The binder covers a patch of strands and adjoining loops, where hydrophobic side chains lie beside acidic ones, on a bacterial protein containing a HicB-like antitoxin domain. Structures and changes in binding alike come from computation, not measurement.

Target: MFYTIKAMIYQGEESGFVAECVELPVVTQGATLDDVIRNLREALALHLEGEDLQALGFVARPPISVNFEMEPIYA

Starting antibody Fv: VH: QVQLVQSGAEVKKPGASVKVSCKAFGYDSHDYYMHWVRQAPGQGLEWVGMIFPGNGITNYAQKFQGRVTMTRDTSISTAYMELSRLRSDDTAVYYCARQESLPIGFEIWGQGTMVTVSS VL: DIQMTQSPSSVSASVGDRVTIACRASESVDDVVNWYQQRPGKAPQLLIYAASNLASGVPSRFSGSGSGTDFTLTINSLQPEDFATYYCQQNLSRYKTFGGGTKLEIK

Predicted starting complex, target first:
């Protein structure tokens, strides 16, 4: 049983950010972190509409757990 | 039933570009990752990158960043990989492969497209 | 990038033998490791996903185990169709990487 819906956010190839869910085929992007988080929440809501989360291996109302990788500033 | 069919073999000179196609049959391509993996003669598998055809989002291996472009045409369920500024060590069989989600592996593979780069 | 190191690079075995192939990740990949079989002249085929789960249609003589950095593919009672090259792959990172392969040859 998965207690959370896991996602990772990373910097896009040119600019902005990409979010990918781990267990679900949900991928989105946004120009800012706030945008990509909002878009991720919306894309997940659409994907899960009418779905039985327990049949997909999740607890009934899992929160989203996000891992964010970013490059620090190097000289 | 479910299958991926790739375009035919290509012979190119150094400095040229190649565009390989991968047509999906038997499933809705919007819901699955499409990966590209290459294999040089006698060598192992090397991941090139991926596209999510539902929205066109891509992620390329660092080695190919700047030289590879992955696109799709959802109206004909076809993904494309274009590799530019070819050199002899790009000679390989190029595979497309479908993935449902990150913990699931690449469950369906195309037959491969041989790309030969020679002067 | 996370490096995947397979050993051995080749092995000779007979029909009916048990073979074990190892794969080591350069950093933890949890259990997000897949195994593929590639017969000569053919595309790879998924055998094992998430370290230990058999893909659809894969015979039960195949099994996978491991987590973190050390992973194993085991083939019990080899059959003639099992002589192929086997690859491990980590799929946890945004950049996917394969092991170098293990060629299983008939003795």
């Amino acid at each position: 049983m998965f207690y959370t819906i896991k996602a990772m956010i990373y910097q896009g190839e040119e600019s902005g950010f990409v979010a990918e869910c781990v267990e679900l085929p949900v991928v989105t992007q946004g120009a800012t972190l706030d945008d990509v988080i909002r878009n991720l929440r919306e894309a997940l809501a659409l994907h899960l509409e009418g779905e039985d989360l327990q049949a997909l291996g999740f607890v009934a109302r899992p929160p989203i757990s996000v891992n964010f990788e970013m490059e620090p500033i190097y000289a | 039933q479910v299958q991926l069919v790739q375009s035919g073999a290509e012979v190119k000179k150094p400095g040229a570009s190649v565009k390989v196609s991968c047509k999906a049959f038997g499933y809705d391509s919007h819901d699955y990752y499409m990966h590209w993996v290459r294999q040089a003669p006698g060598q192992g598998l090397e991941w090139v990158g991926m596209i999510f055809p539902g929205n066109g989002i891509t992620n390329y291996a660092q080695k190919f960043q700047g030289r590879v472009t992955m696109t799709r045409d959802t109206s004909i369920s076809t993904a494309y990989m274009e590799l530019s500024r070819l050199r002899s060590d790009d000679t390989a069989v190029y595979y497309c492969a479908r993935q449902e989600s990150l913990p699931i592996g690449f469950e369906i593979w195309g037959q491969g497209t041989m790309v030969t780069v020679s002067s | 990038d996370i490096q995947m190191t397979q050993s051995p690079s080749s092995v000779s075995a007979s029909v009916g033998d048990r073979v074990t192939i190892a794969c080591r990740a350069s950093e933890s990949v949890d259990d997000v490791v897949n195994w593929y079989q590639q017969r000569p002249g053919k595309a790879p085929q998924l055998l094992i996903y998430a370290a230990s789960n058999l893909a659809s249609g894969v015979p039960s003589r195949f099994s996978g185990s491991g987590s973190g950095t050390d992973f194993t593919l085991t083939i019990n009672s080899l059959q003639p169709e099992d002589f192929a090259t086997y690859y491990c792959q980590q799929n946890l990172s945004r950049y996917k990487t394969f092991g170098g392969g293990t060629k299983l040859e008939i003795k």

Numbering is sequential along each chain. Binder residues are marked heavy or light; unmarked residues belong to the target. Each candidate is compared with the parent, the best design so far.

## Candidate 1

Problem: Heavy F52 rests against P25 and V27. With F to D at position 52, would the binder be predicted to lose grip?

Solution: Yes, its predicted grip loosens greatly, and no reliable pose emerges. A charged carboxylate probably suits this hydrophobic spot poorly.

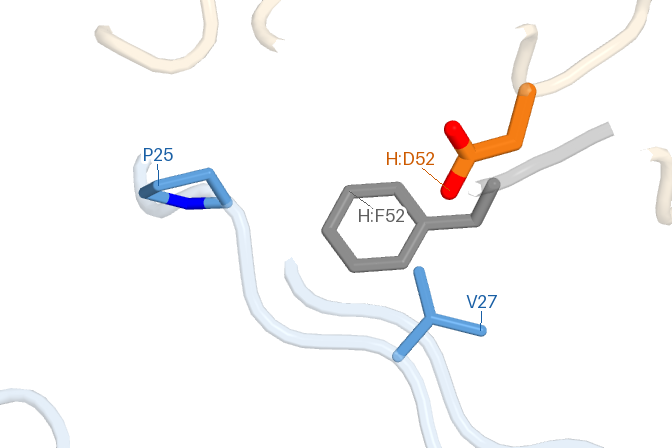
Heavy F to D at position 52, with the old side chain gray, the new one orange, and target P25 and V27 blue. Dashes in these pictures mark polar contacts in a single prediction; a bond that most other predictions lack is treated as absent in the text.

## Candidate 2

Problem: Heavy I57 lies across V18, V27, T28 and Q29. How does predicted binding shift, if at all, with I to L at position 57?

Solution: It shifts sharply downward, leaving the pose uncertain. Leucine is similarly hydrophobic, so isoleucine's shape may matter against these strands.

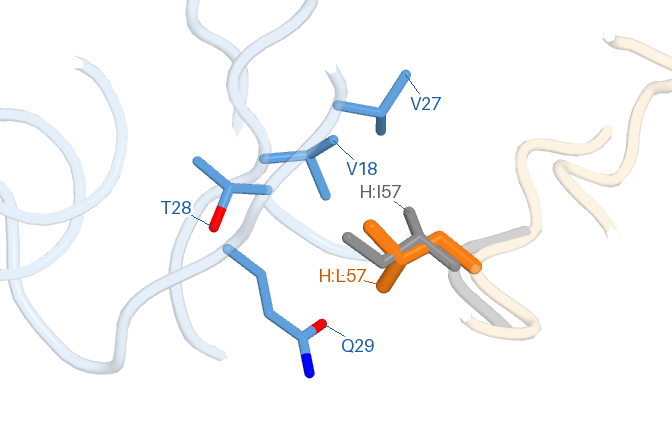
Heavy I to L at position 57, with V18, V27, T28 and Q29.

## Candidate 3

Problem: Heavy F52 covers P25 and V27. Is the target expected to be bound less tightly after F to L at position 52?

Solution: Yes, the prediction is far weaker binding, without a dependable pose. In this parent's arrangement, leucine may not fill the space the ring occupies.

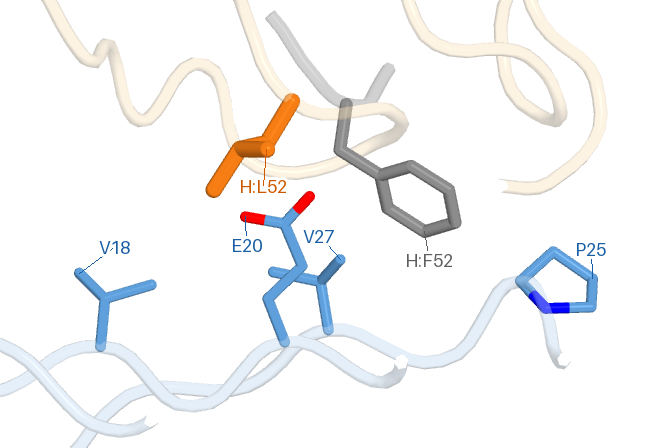
Heavy F to L at position 52, with V18, E20, P25 and V27.

## Candidate 4

Problem: Heavy N59 touches Y10, and its backbone hydrogen-bonds to E13. Would N to M at position 59 loosen the modelled grip?

Solution: Yes, the modelled grip loosens, and the binder cannot be placed confidently. A small polar side chain may fit better here.

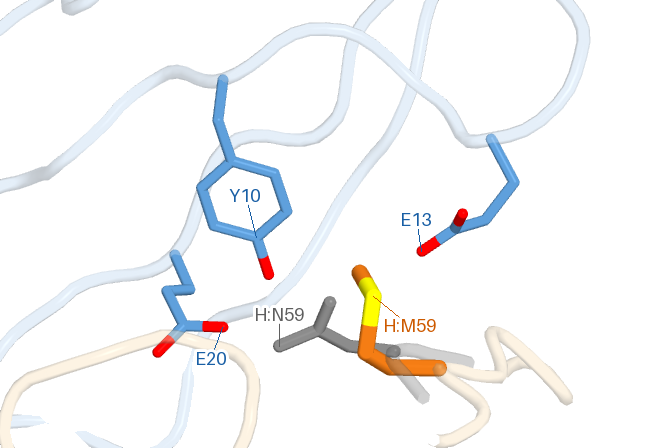
Heavy N to M at position 59, with Y10, E13 and E20.

## Candidate 5

Problem: Heavy I57 contacts V18, V27, T28 and Q29. Which way, if either, does computed binding move with I to S at position 57?

Solution: It moves far downward, with no trustworthy pose. Serine is probably too small and polar to replace that packing.

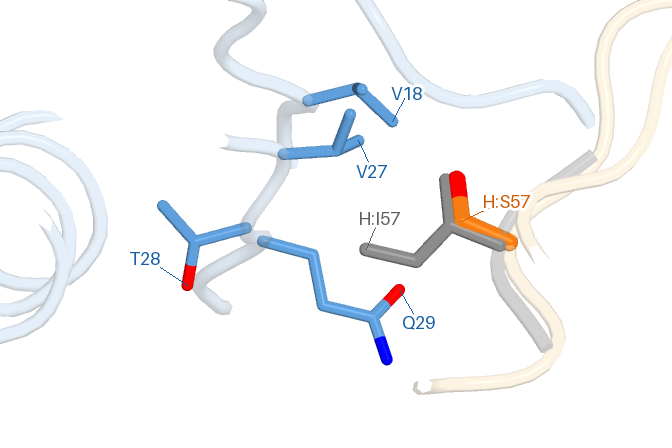
Heavy I to S at position 57, overlaid on the parent's pose, with V18, V27, T28 and Q29.

## Candidate 6

Problem: Heavy E100, in CDR-H3, only grazes P25. Will predicted binding be less tight after E to Q at position 100?

Solution: Yes, less tight, and the pose is unresolved. Charge may matter, but so faint a contact does not explain the loss.

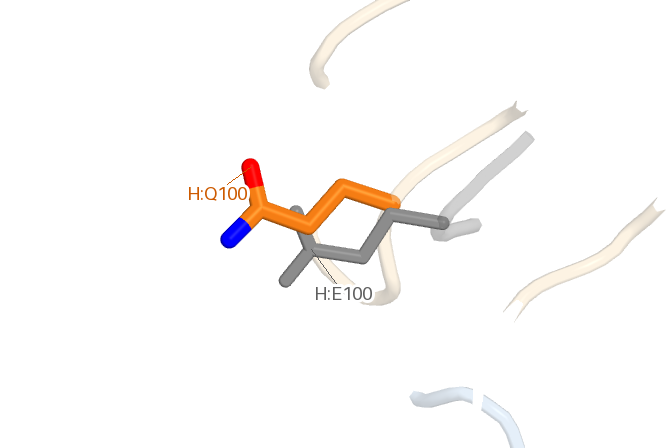
Heavy E to Q at position 100.

## Candidate 7

Problem: Heavy L102 leans on V22, and their backbones share a hydrogen bond. With L to H at position 102, would the binder be expected to lose grip?

Solution: No, its expected grip tightens, and this becomes the parent. The pose shifts, placing heavy H102 against helical L56. Heavy Y33 trades its hydrogen bond to E20 for bonds to the C21 and L24 backbones and packing against P25. Heavy I57 loses V18, and heavy T58 its bond to E13. The gain may come from this overall reseating.

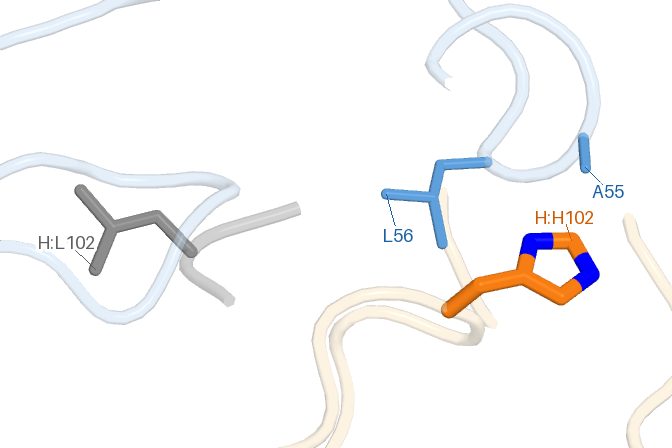
Heavy L to H at position 102, with A55 and L56 and the old binder overlaid on the new pose.

## Candidate 8

Problem: Heavy Q99 hydrogen-bonds to the V22 backbone. How, if at all, does modelled binding shift with Q to Y at position 99?

Solution: It falls steeply, and no reliable pose remains. The bulky ring likely cannot reproduce glutamine's bond.

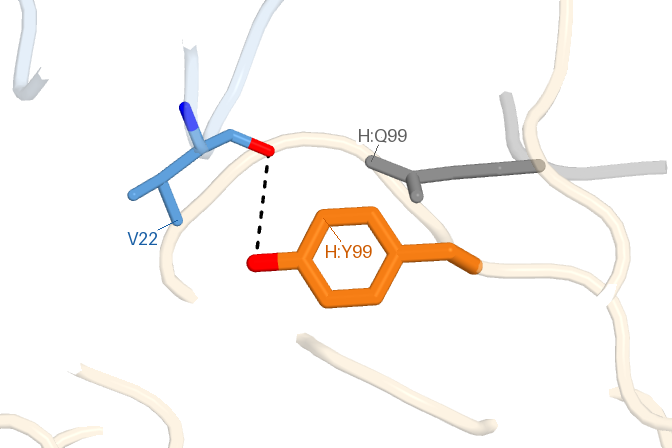
Heavy Q to Y at position 99, with V22.

## Candidate 9

Problem: Heavy I104 sits against E23. Is the target predicted to be held less tightly after I to P at position 104?

Solution: No, more tightly in the prediction, and the substitution carries forward. Proline keeps E23 and adds F2; its ring may also steady CDR-H3.

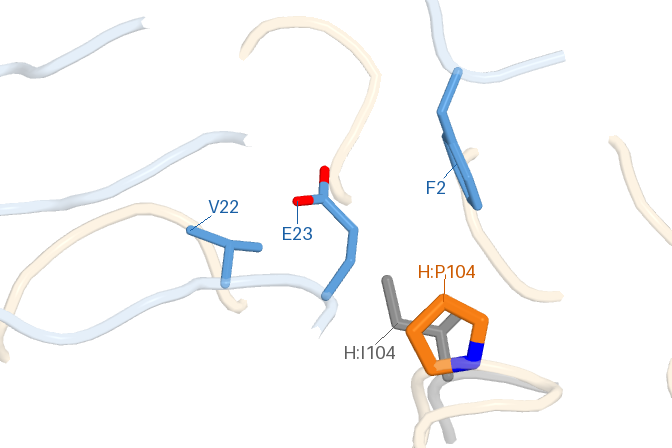
Heavy I to P at position 104, with F2, V22 and E23.

## Candidate 10

Problem: Heavy F52 still meets P25 and V27. In the present parent, would F to L at position 52 loosen the computed grip?

Solution: No, the computed grip tightens, giving a new parent. Leucine contacts P25, V26 and V27. Heavy Y33 gains packing against L24, heavy Q65 bonds to E13 and heavy S101 to H47, while heavy N59 leaves Y10. The same substitution fares badly in candidate 3, so the intervening CDR-H3 changes probably create a fit that suits leucine.

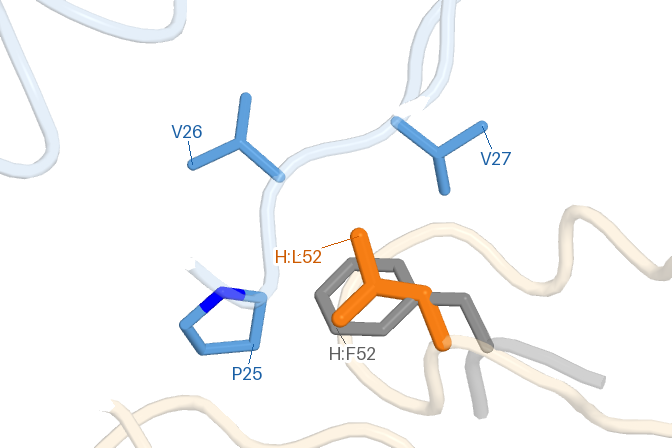
Heavy F to L at position 52, with P25, V26 and V27.

## Candidate 11

Problem: Heavy N59 now hydrogen-bonds to E20. Can you tell how predicted binding shifts, if at all, with N to W at position 59?

Solution: It drops sharply, with no credible pose. Tryptophan probably sacrifices that bond and crowds the site.

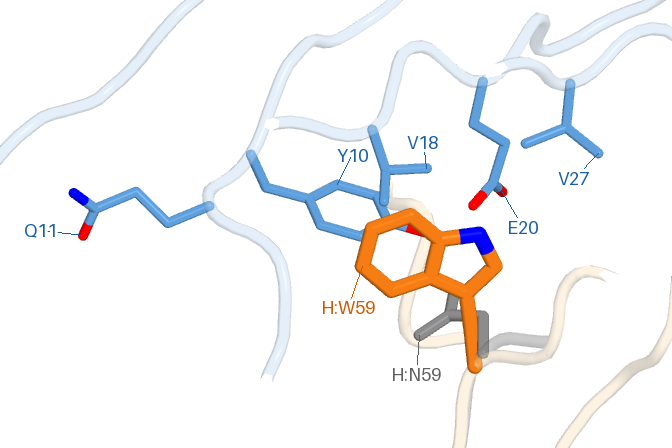
Heavy N to W at position 59, overlaid on the parent's pose, with Y10, V18 and E20.

## Candidate 12

Problem: Heavy L52 nestles against P25, V26 and V27. Will modelled binding be less tight after L to Y at position 52?

Solution: No, about equally tight, so the parent stays. Tyrosine keeps only V27, and heavy Y33 loses its packing against L24. A new hydrogen bond from heavy D31 to H47 may compensate.

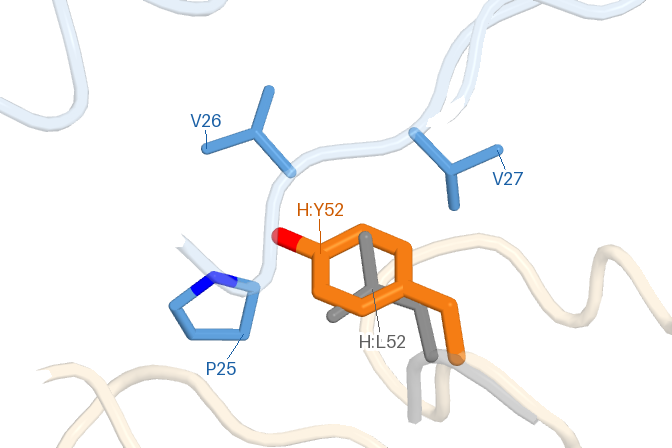
Heavy L to Y at position 52, with P25, V26 and V27.

## Candidate 13

Problem: Heavy H102 touches L56 and hydrogen-bonds to its backbone. Would H to L at position 102 loosen the predicted grip?

Solution: Yes, the predicted grip loosens. Leucine contacts F2, E23, L56 and F58 and bonds backbone to backbone with E23, while heavy S101 gains a bond to E51. However, histidine's bond disappears and heavy P104 loses F2 and E23, which may outweigh the additions.

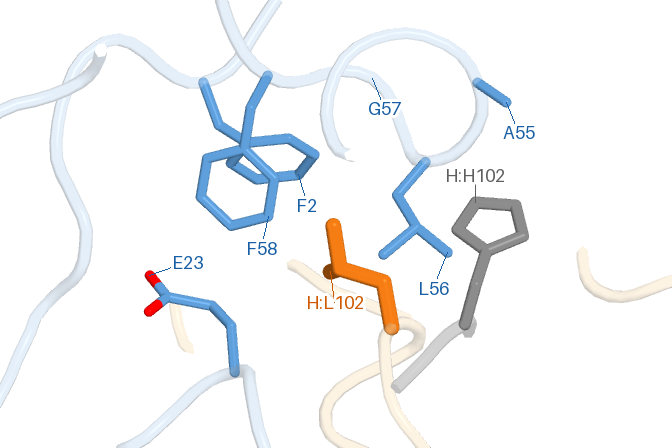
Heavy H to L at position 102, with F2, E23, L56 and F58.

## Candidate 14

Problem: Light N91, in CDR-L3, just brushes V22. How does computed binding shift, if at all, with N to Q at position 91?

Solution: It shifts upward, and this becomes the parent. Glutamine likewise only brushes V22, and light V32 loses its contact there, so the contacts leave the gain unexplained.

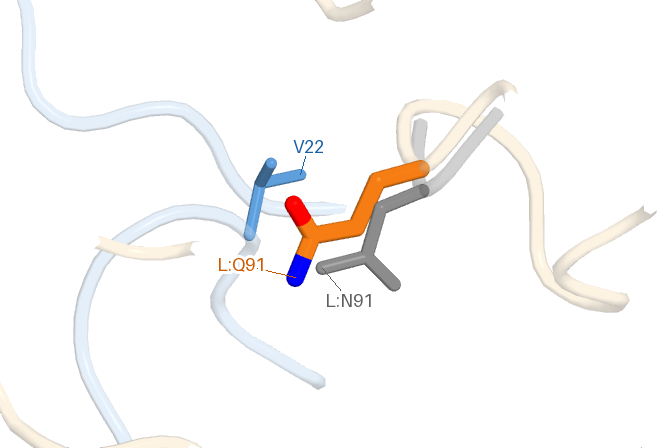
Light N to Q at position 91, with V22.

## Candidate 15

Problem: Heavy E100 skims E23 and P25. Is the target expected to be bound less tightly after E to D at position 100?

Solution: Yes, weaker binding is expected. Aspartate skims only E23. Heavy N59 regains Y10, but heavy L52 loses V26 and heavy S101 its bond to H47. With charge preserved, the shorter side chain may act indirectly through the loop.

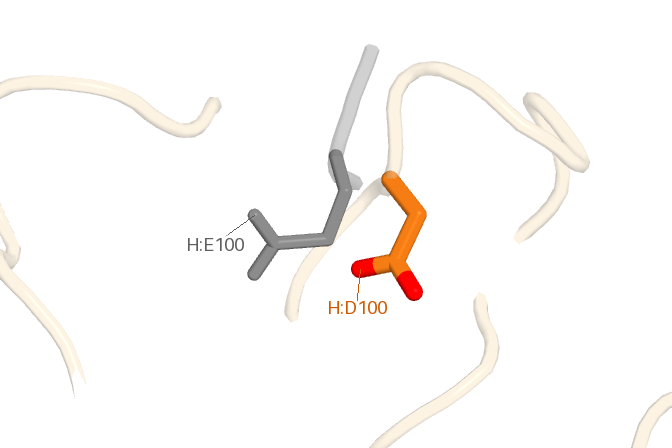
Heavy E to D at position 100.

## Candidate 16

Problem: Heavy P53, in CDR-H2, makes no consistent target contact. Would P to F at position 53 loosen the modelled grip?

Solution: No, it stays about the same, and the parent is kept. Phenylalanine finds no lasting contact either, which probably explains the tolerance.

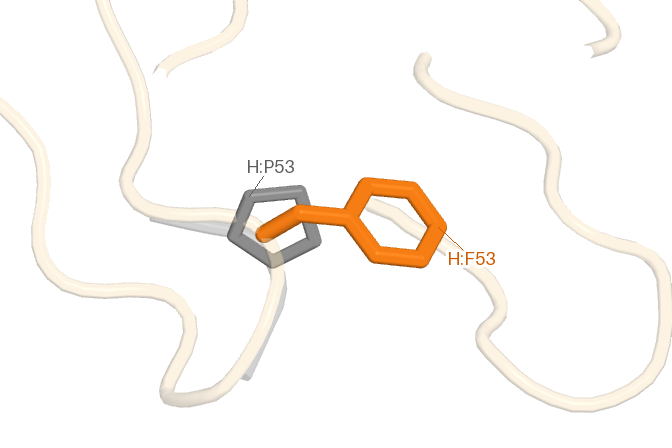
Heavy P to F at position 53.

## Candidate 17

Problem: Light K96 forms a salt bridge with E20. Which way, if either, does predicted binding move with K to Y at position 96?

Solution: It moves far downward, and the pose becomes uncertain. Losing the positive partner for E20 is the likely cause.

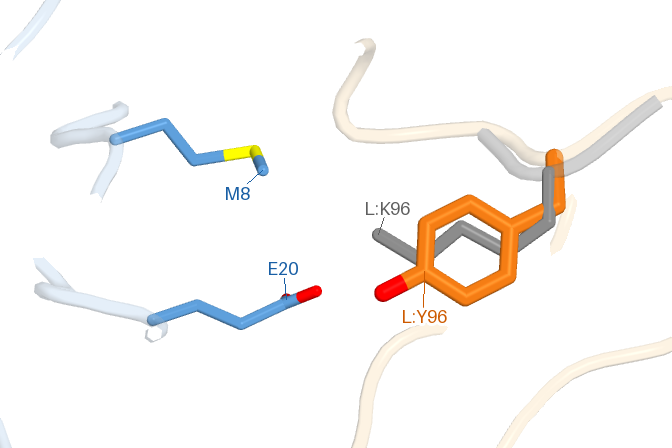
Light K to Y at position 96, overlaid on the parent's pose, with M8 and E20.

## Candidate 18

Problem: Light L92 makes glancing contact with K6, M8 and V22. Will computed binding be less tight after L to F at position 92?

Solution: No, about equally tight, and the parent stands. Phenylalanine merely grazes M8, V22 and N67, suggesting a peripheral position.

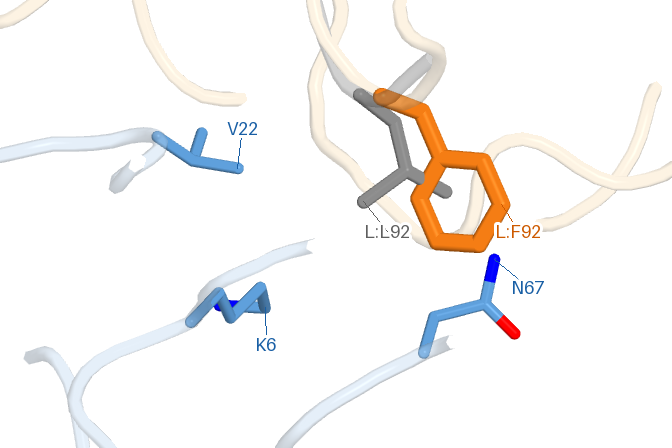
Light L to F at position 92, with K6, V22 and N67.

## What the predictions favor

Candidate 14 is the best overall, with predicted binding far better than the start. Its heavy chain carries F to L at position 52, L to H at position 102 and I to P at position 104; its light chain carries N to Q at position 91.

Final design: VH: QVQLVQSGAEVKKPGASVKVSCKAFGYDSHDYYMHWVRQAPGQGLEWVGMILPGNGITNYAQKFQGRVTMTRDTSISTAYMELSRLRSDDTAVYYCARQESHPPGFEIWGQGTMVTVSS VL: DIQMTQSPSSVSASVGDRVTIACRASESVDDVVNWYQQRPGKAPQLLIYAASNLASGVPSRFSGSGSGTDFTLTINSLQPEDFATYYCQQQLSRYKTFGGGTKLEIK

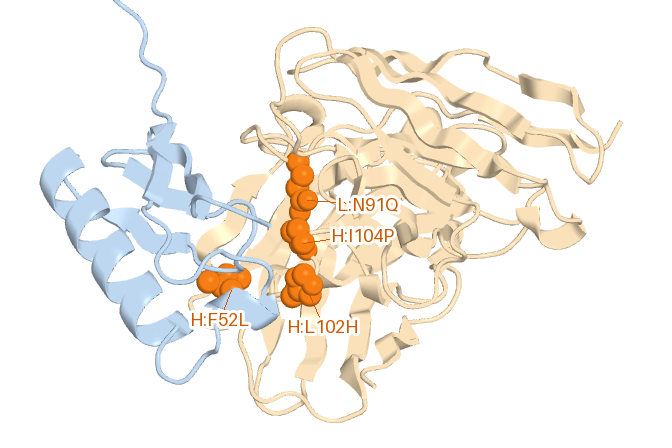
The final complex, with the target pale blue, the binder pale orange and side chains that differ from the start as orange spheres.

The predictions favor hydrophobic cover over P25 through Q29, supplied by isoleucine at heavy 57 and, once CDR-H3 is reseated, leucine or tyrosine at heavy 52. Heavy Y33, heavy N55 and heavy Q99 hydrogen-bond to target backbone between C21 and V27. E20 pairs with a positive lysine at light 96 and a compact amide at heavy 59. In CDR-H3, histidine at heavy 102 engages L56, and proline at heavy 104 meets F2 and E23. Glutamate at heavy 100 and glutamine at light 91 are preferred despite scant contact.

The predictions disfavor aspartate at heavy 52, leucine or serine at heavy 57, and large aromatics in place of the polar partners at heavy 59, heavy 99 and light 96. Extra bulk at heavy 53 or light 92 brings no predicted benefit.